# Designing an antibody Fv against UPF0250 protein PN36_04485

A phenylalanine in an acidic loop near the N terminus was the landmark of this site on the bacterial UPF0250 protein PN36_04485. Both antibody chains met it in the starting model. All structures and outcomes here are computed predictions, untested by experiment.

Target: MNDEDIDLFDFPCEFSLKVMGKSADDFEVLIVKIVRRHCQDLGAVTTRSSKGGKYMSVTVAITAQSRIQLDALYTELSGHERVVMVL

Starting Fv: VH: QVQLVQSGPEVKKPGASVKVSCKASGYTFTNYYISWVRQAPGQGLEWLGWINPNSGETNYAQKFQGRVTMTTDTSTSTASMELRSLRSDDTAVYYCARNVKDKLFARFPFGFAALLPWGQGTLVTVSS VL: DIQMTQSPVSLSASVGDRVTITCRASQSIIGILNWYQQKPGRAPKLLIYYNTPLKTGGPSRFSGRGSETEFSLTISSLQPEDFATYYCQQYSNGLFTFGQGTKLEIK

Co-folded model of the target and the binder:
Amino acid sequence: MNDEDIDLFDFPCEFSLKVMGKSADDFEVLIVKIVRRHCQDLGAVTTRSSKGGKYMSVTVAITAQSRIQLDALYTELSGHERVVMVL
Amino acid sequence: QVQLVQSGPEVKKPGASVKVSCKASGYTFTNYYISWVRQAPGQGLEWLGWINPNSGETNYAQKFQGRVTMTTDTSTSTASMELRSLRSDDTAVYYCARNVKDKLFARFPFGFAALLPWGQGTLVTVSS
Amino acid sequence: DIQMTQSPVSLSASVGDRVTITCRASQSIIGILNWYQQKPGRAPKLLIYYNTPLKTGGPSRFSGRGSETEFSLTISSLQPEDFATYYCQQYSNGLFTFGQGTKLEIK
Repeated sequence: MNDEDIDLFDFPCEFSLKVMGKSADDFEVLIVKIVRRHCQDLGAVTTRSSKGGKYMSVTVAITAQSRIQLDALYTELSGHERVVMVL
Repeated sequence: QVQLVQSGPEVKKPGASVKVSCKASGYTFTNYYISWVRQAPGQGLEWLGWINPNSGETNYAQKFQGRVTMTTDTSTSTASMELRSLRSDDTAVYYCARNVKDKLFARFPFGFAALLPWGQGTLVTVSS
Repeated sequence: DIQMTQSPVSLSASVGDRVTITCRASQSIIGILNWYQQKPGRAPKLLIYYNTPLKTGGPSRFSGRGSETEFSLTISSLQPEDFATYYCQQYSNGLFTFGQGTKLEIK
């Protein structure tokens, strides 16, 4: 199935990234730093811990300006060793 | 233009079967799954299952396991859904719809899907 | 199985109002939440994909928010064409689940 060819987002668009990784004091700062390399227009940043505290998630609201920008950001985050999952 | 065009209304008695067809146009038929969704009068949307037109693989909602069969004919770009052992509470409008997912989520095979477009719907009336 | 519960079940509002419809998942979902608009006698129409209006020009007054278990659809200034029934939808583990719907009526 060739899902890769469909383009559902209409840019610019509001986009809410959720990034999960192992809990660490610097994880939120790390994620925000990465996101700022790609986007200047950051909205709300919220952080949540899992039950038990092993994992945390950082949610960053952005205005994605283009497919190229969003794909590059998603690629950097999902390939980062500290990141378990990006949504 | 992507279109899904469904067969006409059906009237059936309890215990019978019904087959609804859905002809696709405007895209490569084998590239996207087809879902079937129904809506009883005054009620919400209920998903029945999907079919992969390329492989024939299906996934049915548990409620319909054993009663529903979904098939495709790639030579005519047509999906079909058969519902057997009909009851009066199977009276509904039945829709086909194409499963779509943004390419950002290509690595997630069983998440992030939506339905676009929908067929016009087929009223199936089951009356005793 | 993941159940999606919408609230309110119905809502009366006036043109120009700001309204919010919520959708709650019975367990945390990994995927995204989508929203459909349905007018009487018509097929549902995909309105919001992953909290974002569709590429084909969904009205900017519609927005989606939320993650995990709590999601909302907001219409910032109701127009006459917005009176319809709205459904949320998730897809995870190969299964689609819809909320029960919210009927938005003119006051």

Numbering is sequential along each chain. Antibody residues are marked HC (heavy chain) or LC (light chain), and unmarked residues are the target's.

## Candidate 1

HC Y32H/R98S/L104F came with LC T52I. HC Tyr32 had packed against Ile6, which HC Arg98 grazed, and HC Leu104 against Phe15, Leu70 and Tyr74. LC Thr52 had touched Phe9 and Cys13 and hydrogen-bonded to the Glu14 backbone.

Predicted binding was far worse than the start's, with no reliable pose. A phenyl ring may have crowded the leucine's niche, though any replacement could have been responsible.

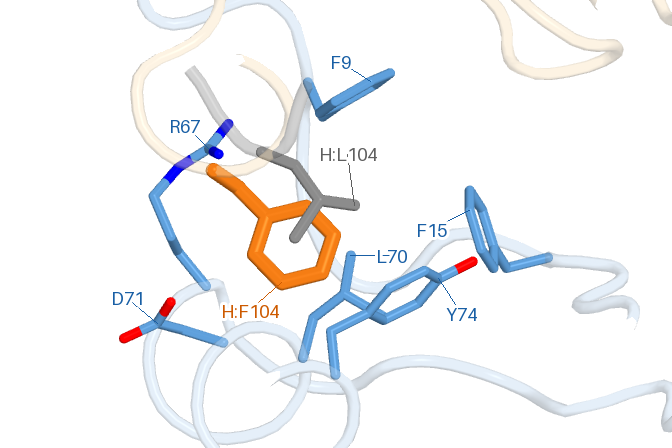
HC L104F near Phe15, Leu70 and Tyr74, with the old side chain gray, the new one orange and target residues blue. Throughout, dashed lines are the polar contacts of just the one model drawn; a bond that most other predictions lack is treated as absent in the text.

## Candidate 2

Next came HC Y32R/Y33L/D102T with LC L54I. The HC tyrosines had touched Ile6 and Met1, respectively, while LC Leu54 brushed Leu8 and Asp10. HC Asp102, in CDR-H3, had formed a salt bridge with Arg67 and a hydrogen bond to the Leu8 backbone.

The set was expected to reduce affinity sharply, and its placement was uncertain. Threonine cannot form that salt bridge, which may have contributed.

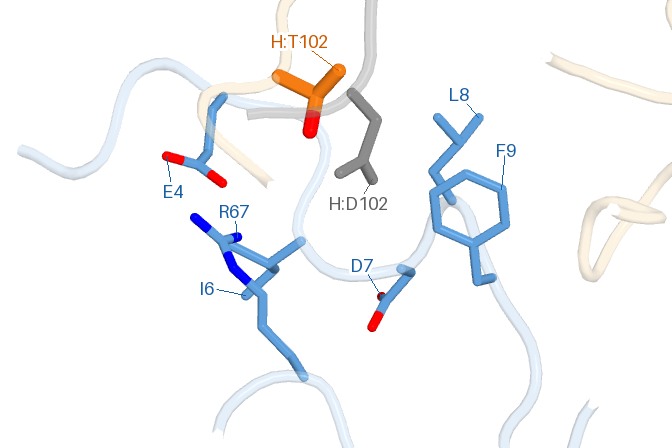
HC D102T beside Leu8, Phe9 and Arg67.

## Candidate 3

HC F105Y and LC Y50D/T52I/K55V altered four residues touching Phe9. LC Tyr50 had also contacted Phe15 and Ser16, and LC Lys55 had paired with Asp7.

This candidate was predicted to bind far worse and lacked a dependable pose. Removing an aromatic ring and a positive charge beside an acidic loop plausibly hurt.

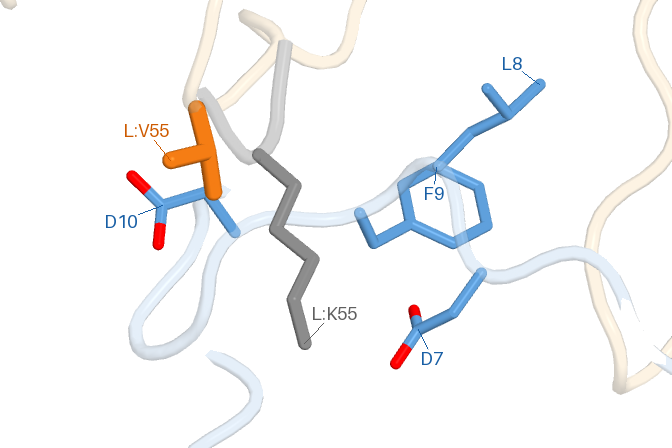
LC K55V near Asp7, Leu8, Phe9 and Asp10, overlaid on the starting pose.

## Candidate 4

HC N31R/F110G was combined with LC G31E/S92H. Only HC Asn31, in CDR-H1, had a steady target contact, with Asn2.

The combination was expected to enhance affinity and became the running best. LC Glu31 formed a salt bridge with Lys18, while HC Arg31 only skimmed Met1, Asn2 and Glu4. Elsewhere, HC Asp102 gained a hydrogen bond to the Phe9 backbone and HC Phe108 reached Tyr74, although HC Lys101 lost its salt bridge with Asp3. Better charge matching may have helped, but no replacement was isolated.

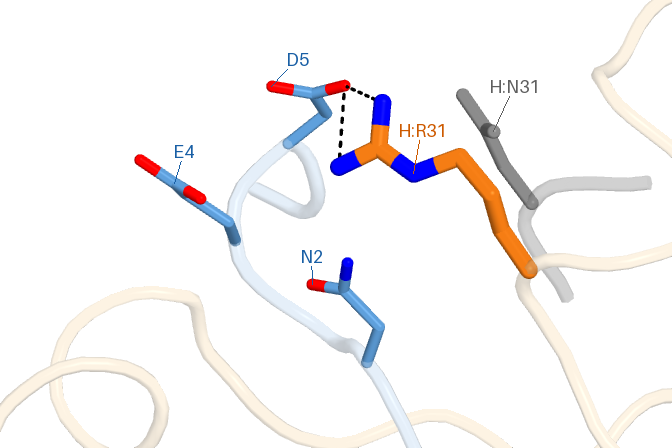
HC N31R with Asn2, Glu4 and Asp5.

## Candidate 5

HC Y32P/A106S/R107H accompanied LC Y49N. HC Tyr32 had rested on Ile6, HC Ala106 on Glu4, and framework LC Tyr49 on Leu8 and Phe9. HC Arg107 had paired with Asp71.

Expected affinity fell steeply from the running best. In a shifted pose, HC Pro32 met Glu4, HC His107 held no steady contact, and LC Asn49 kept only Leu8. HC Phe108 left Tyr74, Thr75 and Ser78, suggesting a weakened grip on both loop and helix.

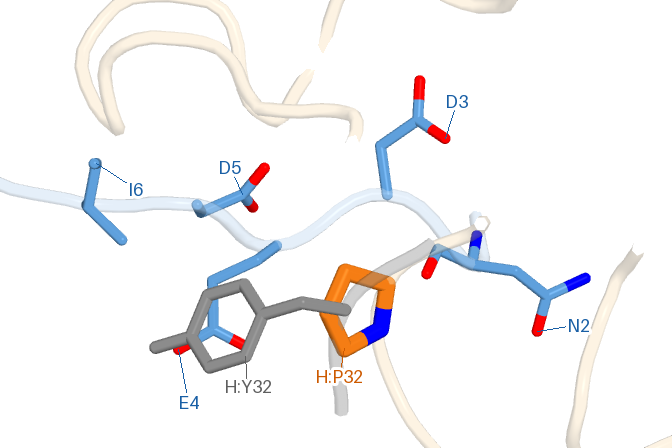
HC Y32P near Glu4, Asp5 and Ile6.

## Candidate 6

LC G94N changed a CDR-L3 glycine with no stable target contact.

Predicted binding was about the same, so the glycine stayed. The asparagine found no partner either, and HC Tyr33 lost its contact with Met1 at little apparent cost.

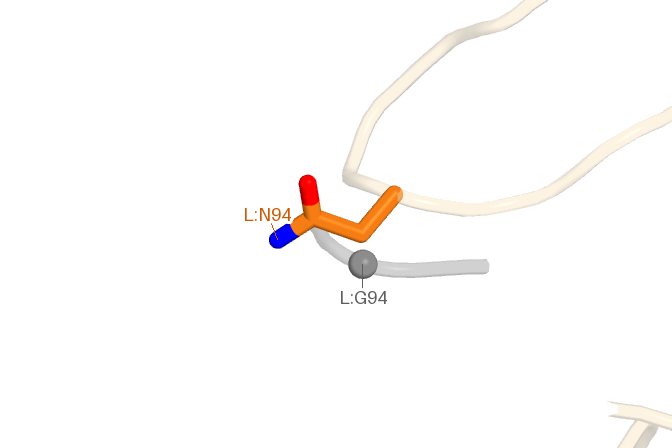
LC G94N, with no target residue close enough to draw.

## Candidate 7

HC R98E reversed a charge at the base of CDR-H3, where arginine had only grazed Ile6.

This single replacement was expected to reduce affinity greatly, and no trustworthy pose emerged. So light a contact cannot explain that. The arginine may have supported the shape of CDR-H3, or glutamate may have been repelled by the acidic target loop.

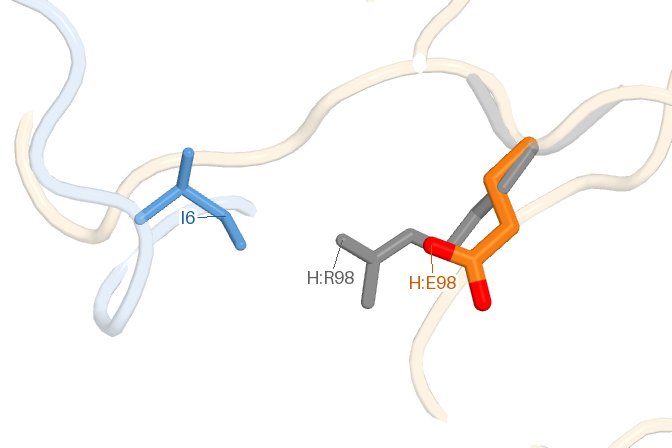
HC R98E near Ile6, overlaid on the running best's pose.

## Candidate 8

LC Y91G removed a CDR-L3 ring that had only brushed Met1.

The candidate was predicted to bind better and was carried forward. The glycine made no steady contact, and HC Tyr33 lost Met1. The contacts did not explain the gain, although removing bulk might have let neighboring loops settle.

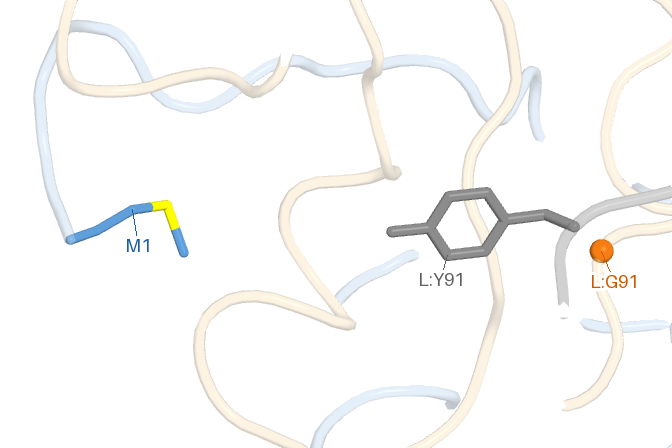
LC Y91G beside Met1.

## Candidate 9

HC Y32H/P109G came with LC N93D. HC Tyr32 had packed against Ile6, and the other two had no lasting target contacts.

Expected affinity rose, making this the running best. HC His32 retained Ile6, HC Gly109 lightly touched Val86, LC Asp93 found no partner, and HC Phe108 lost Ser78. A more flexible CDR-H3 was one possible cause. The result also suggested that HC Y32H alone had not caused candidate 1's drop.

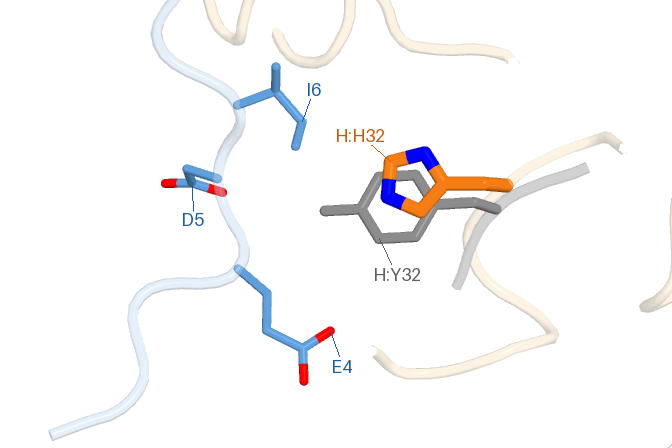
HC Y32H with Glu4, Asp5 and Ile6.

## Candidate 10

LC G94N was tried in the new background, where the glycine still had no steady target contact.

Expected affinity was essentially unchanged, and the replacement was dropped. Asparagine again made no contact.

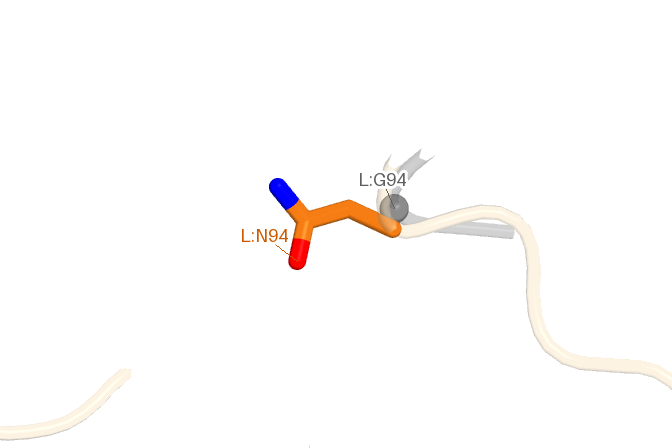
LC G94N, with no target residue within drawing range.

## Candidate 11

LC L95R put a charge in place of a CDR-L3 leucine that had not engaged the target.

It was predicted to bind about as well as the running best, which stood. The arginine gained no partner, and HC Asp102 lost its hydrogen bond to the Phe9 backbone with little apparent effect.

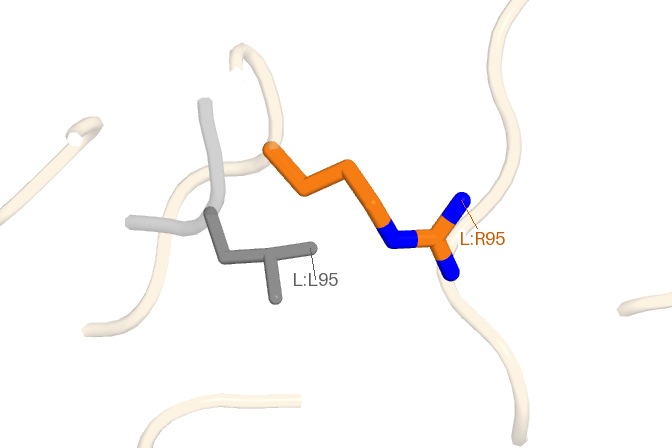
LC L95R, with no target residue near enough to show.

## Candidate 12

HC H32Y/R107Y/F108P joined LC I30F. HC His32 had touched Ile6, HC Arg107 had skimmed Asp71 and Thr75, and HC Phe108 had lain against Tyr74 and Thr75. LC Ile30 had contacted Lys18 and Leu87.

Much worse binding was predicted, with no convincing pose. Proline may have bent CDR-H3 as well as removing a ring from the helix contact.

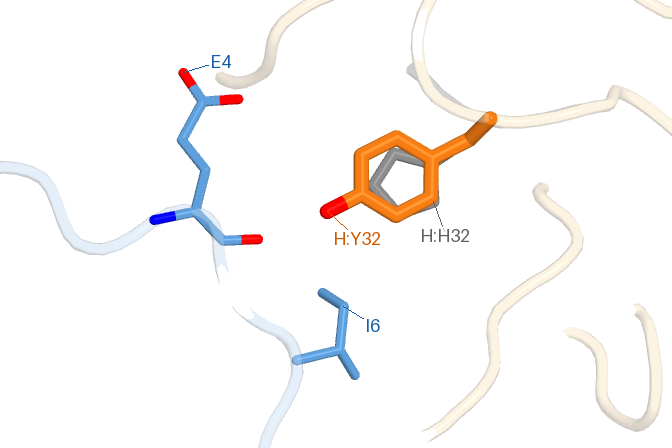
HC H32Y near Glu4 and Ile6, overlaid on the running best's pose.

## Candidate 13

HC L104W/R107K/F108T was paired with LC Y49N. HC Leu104 had nestled among Phe15, Leu70 and Tyr74, with HC Arg107 and HC Phe108 along the same helix. LC Tyr49 had covered Leu8 and Phe9.

These replacements were expected to reduce affinity severely, and the pose was unresolved. Tryptophan may have been too large, like phenylalanine earlier, but two aromatic side chains were also removed.

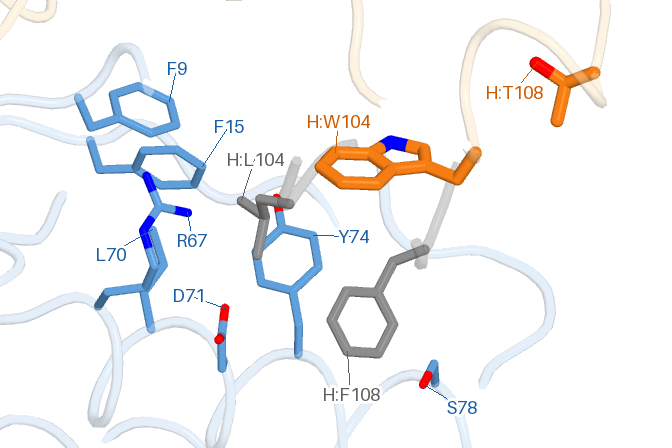
HC L104W/F108T near Phe15, Leu70 and Tyr74, overlaid on the running best's pose.

## Candidate 14

HC D102F/K103D/F105Y came with LC K55Y. HC Asp102 had paired with Arg67, and LC Lys55 with Asp7. HC Lys103 had formed a backbone hydrogen bond with Ile6, and HC Phe105 had packed against Phe9 and Phe15.

Predicted binding was far worse, and no pose could be trusted. Losing two salt bridges while adding an acid beside the acidic loop was a likely cause.

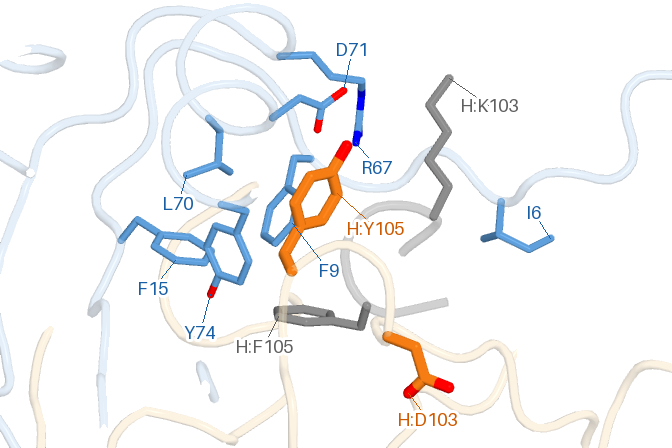
HC F105Y/K103D near Ile6, Phe9, Phe15 and Arg67, overlaid on the running best's pose.

## Candidate 15

HC R31N/H32Y/G110F restored three starting residues. HC Arg31 had touched Glu4, HC His32 had touched Ile6, and HC Gly110 had grazed Val86 and Leu87.

The reversion was expected to reduce affinity by a wide margin. The pose moved, with HC Tyr32 hydrogen-bonding to Glu4 and HC Phe110 brushing Met1. HC Thr28 lost its hydrogen bond to Glu4, and HC Phe105 left Phe9. At least one of the reverted positions apparently helped to seat the antibody.

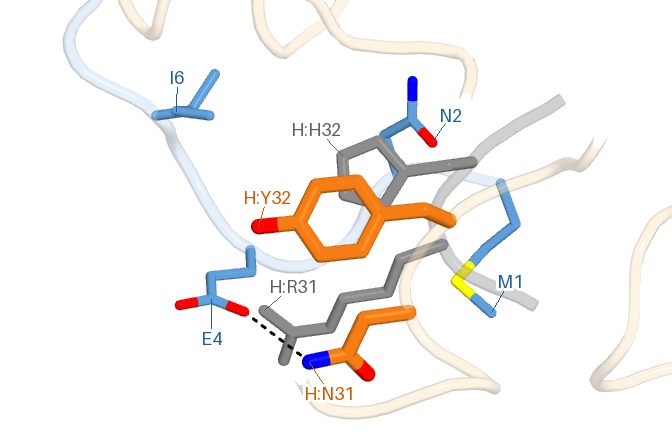
HC R31N/H32Y with Met1, Asn2, Glu4 and Ile6.

## Candidate 16

HC N54K changed a CDR-H2 asparagine with no steady target contact.

No real change in affinity was expected, and it was not kept. The lysine also made no contact, suggesting that added positive charge did little away from the interface.

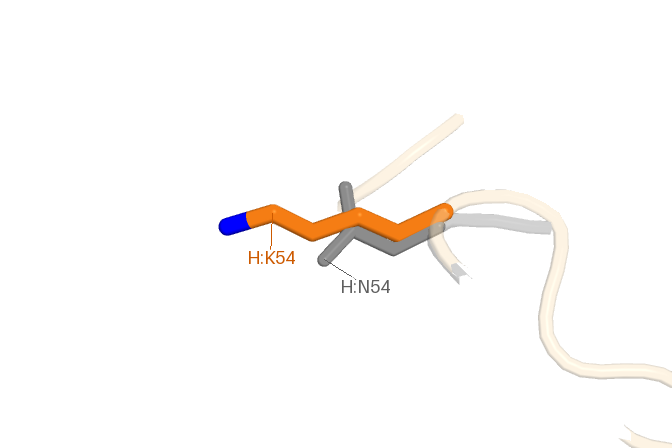
HC N54K, with no target residue close enough to draw.

## Candidate 17

HC R31N/V100P/F108P was combined with LC L54S. HC Arg31 had contacted Glu4, HC Val100 had met Ile6, and HC Phe108 had lain on Tyr74 and Thr75. LC Leu54 had packed against Leu8.

The candidate was predicted to bind far worse, without a credible pose. Two prolines could have distorted CDR-H3, while serine offered Leu8 little nonpolar surface.

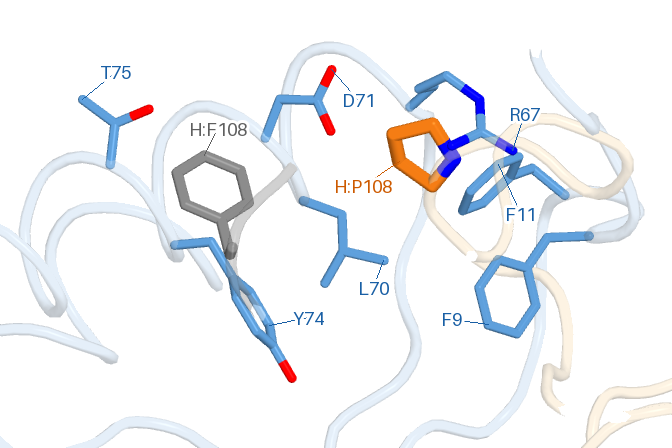
HC F108P near Asp71, Tyr74 and Thr75, overlaid on the running best's pose.

## What the predictions favored

Candidate 9 was the overall best, with a confidently modelled interface and far better predicted binding than the start. It carried HC N31R/Y32H/P109G/F110G and LC G31E/Y91G/S92H/N93D.

Final Fv: VH: QVQLVQSGPEVKKPGASVKVSCKASGYTFTRHYISWVRQAPGQGLEWLGWINPNSGETNYAQKFQGRVTMTTDTSTSTASMELRSLRSDDTAVYYCARNVKDKLFARFGGGFAALLPWGQGTLVTVSS VL: DIQMTQSPVSLSASVGDRVTITCRASQSIIEILNWYQQKPGRAPKLLIYYNTPLKTGGPSRFSGRGSETEFSLTISSLQPEDFATYYCQQGHDGLFTFGQGTKLEIK

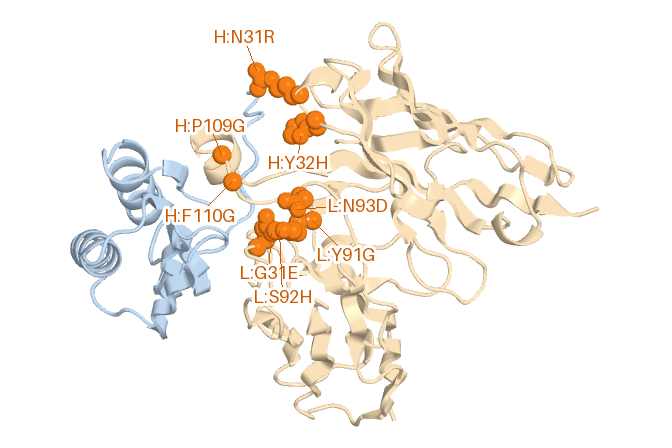
The final complex, with the target pale blue, the antibody pale orange and side chains that differ from the start as orange spheres.

The predictions favored aromatic cover for Phe9 from HC Phe105, LC Tyr49 and LC Tyr50. Along the helix, they favored a medium-sized aliphatic HC Leu104, reaching Phe15, Leu70 and Tyr74, and an aromatic HC Phe108 on Tyr74 and Thr75. Opposite charges framed this core: HC Asp102 met Arg67, LC Lys55 met Asp7, and LC Glu68 met Arg48. Backbone hydrogen bonds held Ile6, Leu8 and Phe9. These preferences were inferred largely from grouped replacements.

Predicted gains came at the margins, with arginine and histidine at HC 31 and 32, and glycines at HC 109, HC 110 and LC 91. Only LC Y91G was shown to help alone. The clearest thing to avoid was glutamate at HC 98. The models also disfavored sets that enlarged HC Leu104, put prolines into CDR-H3, or stripped rings and salt bridges from around Phe9.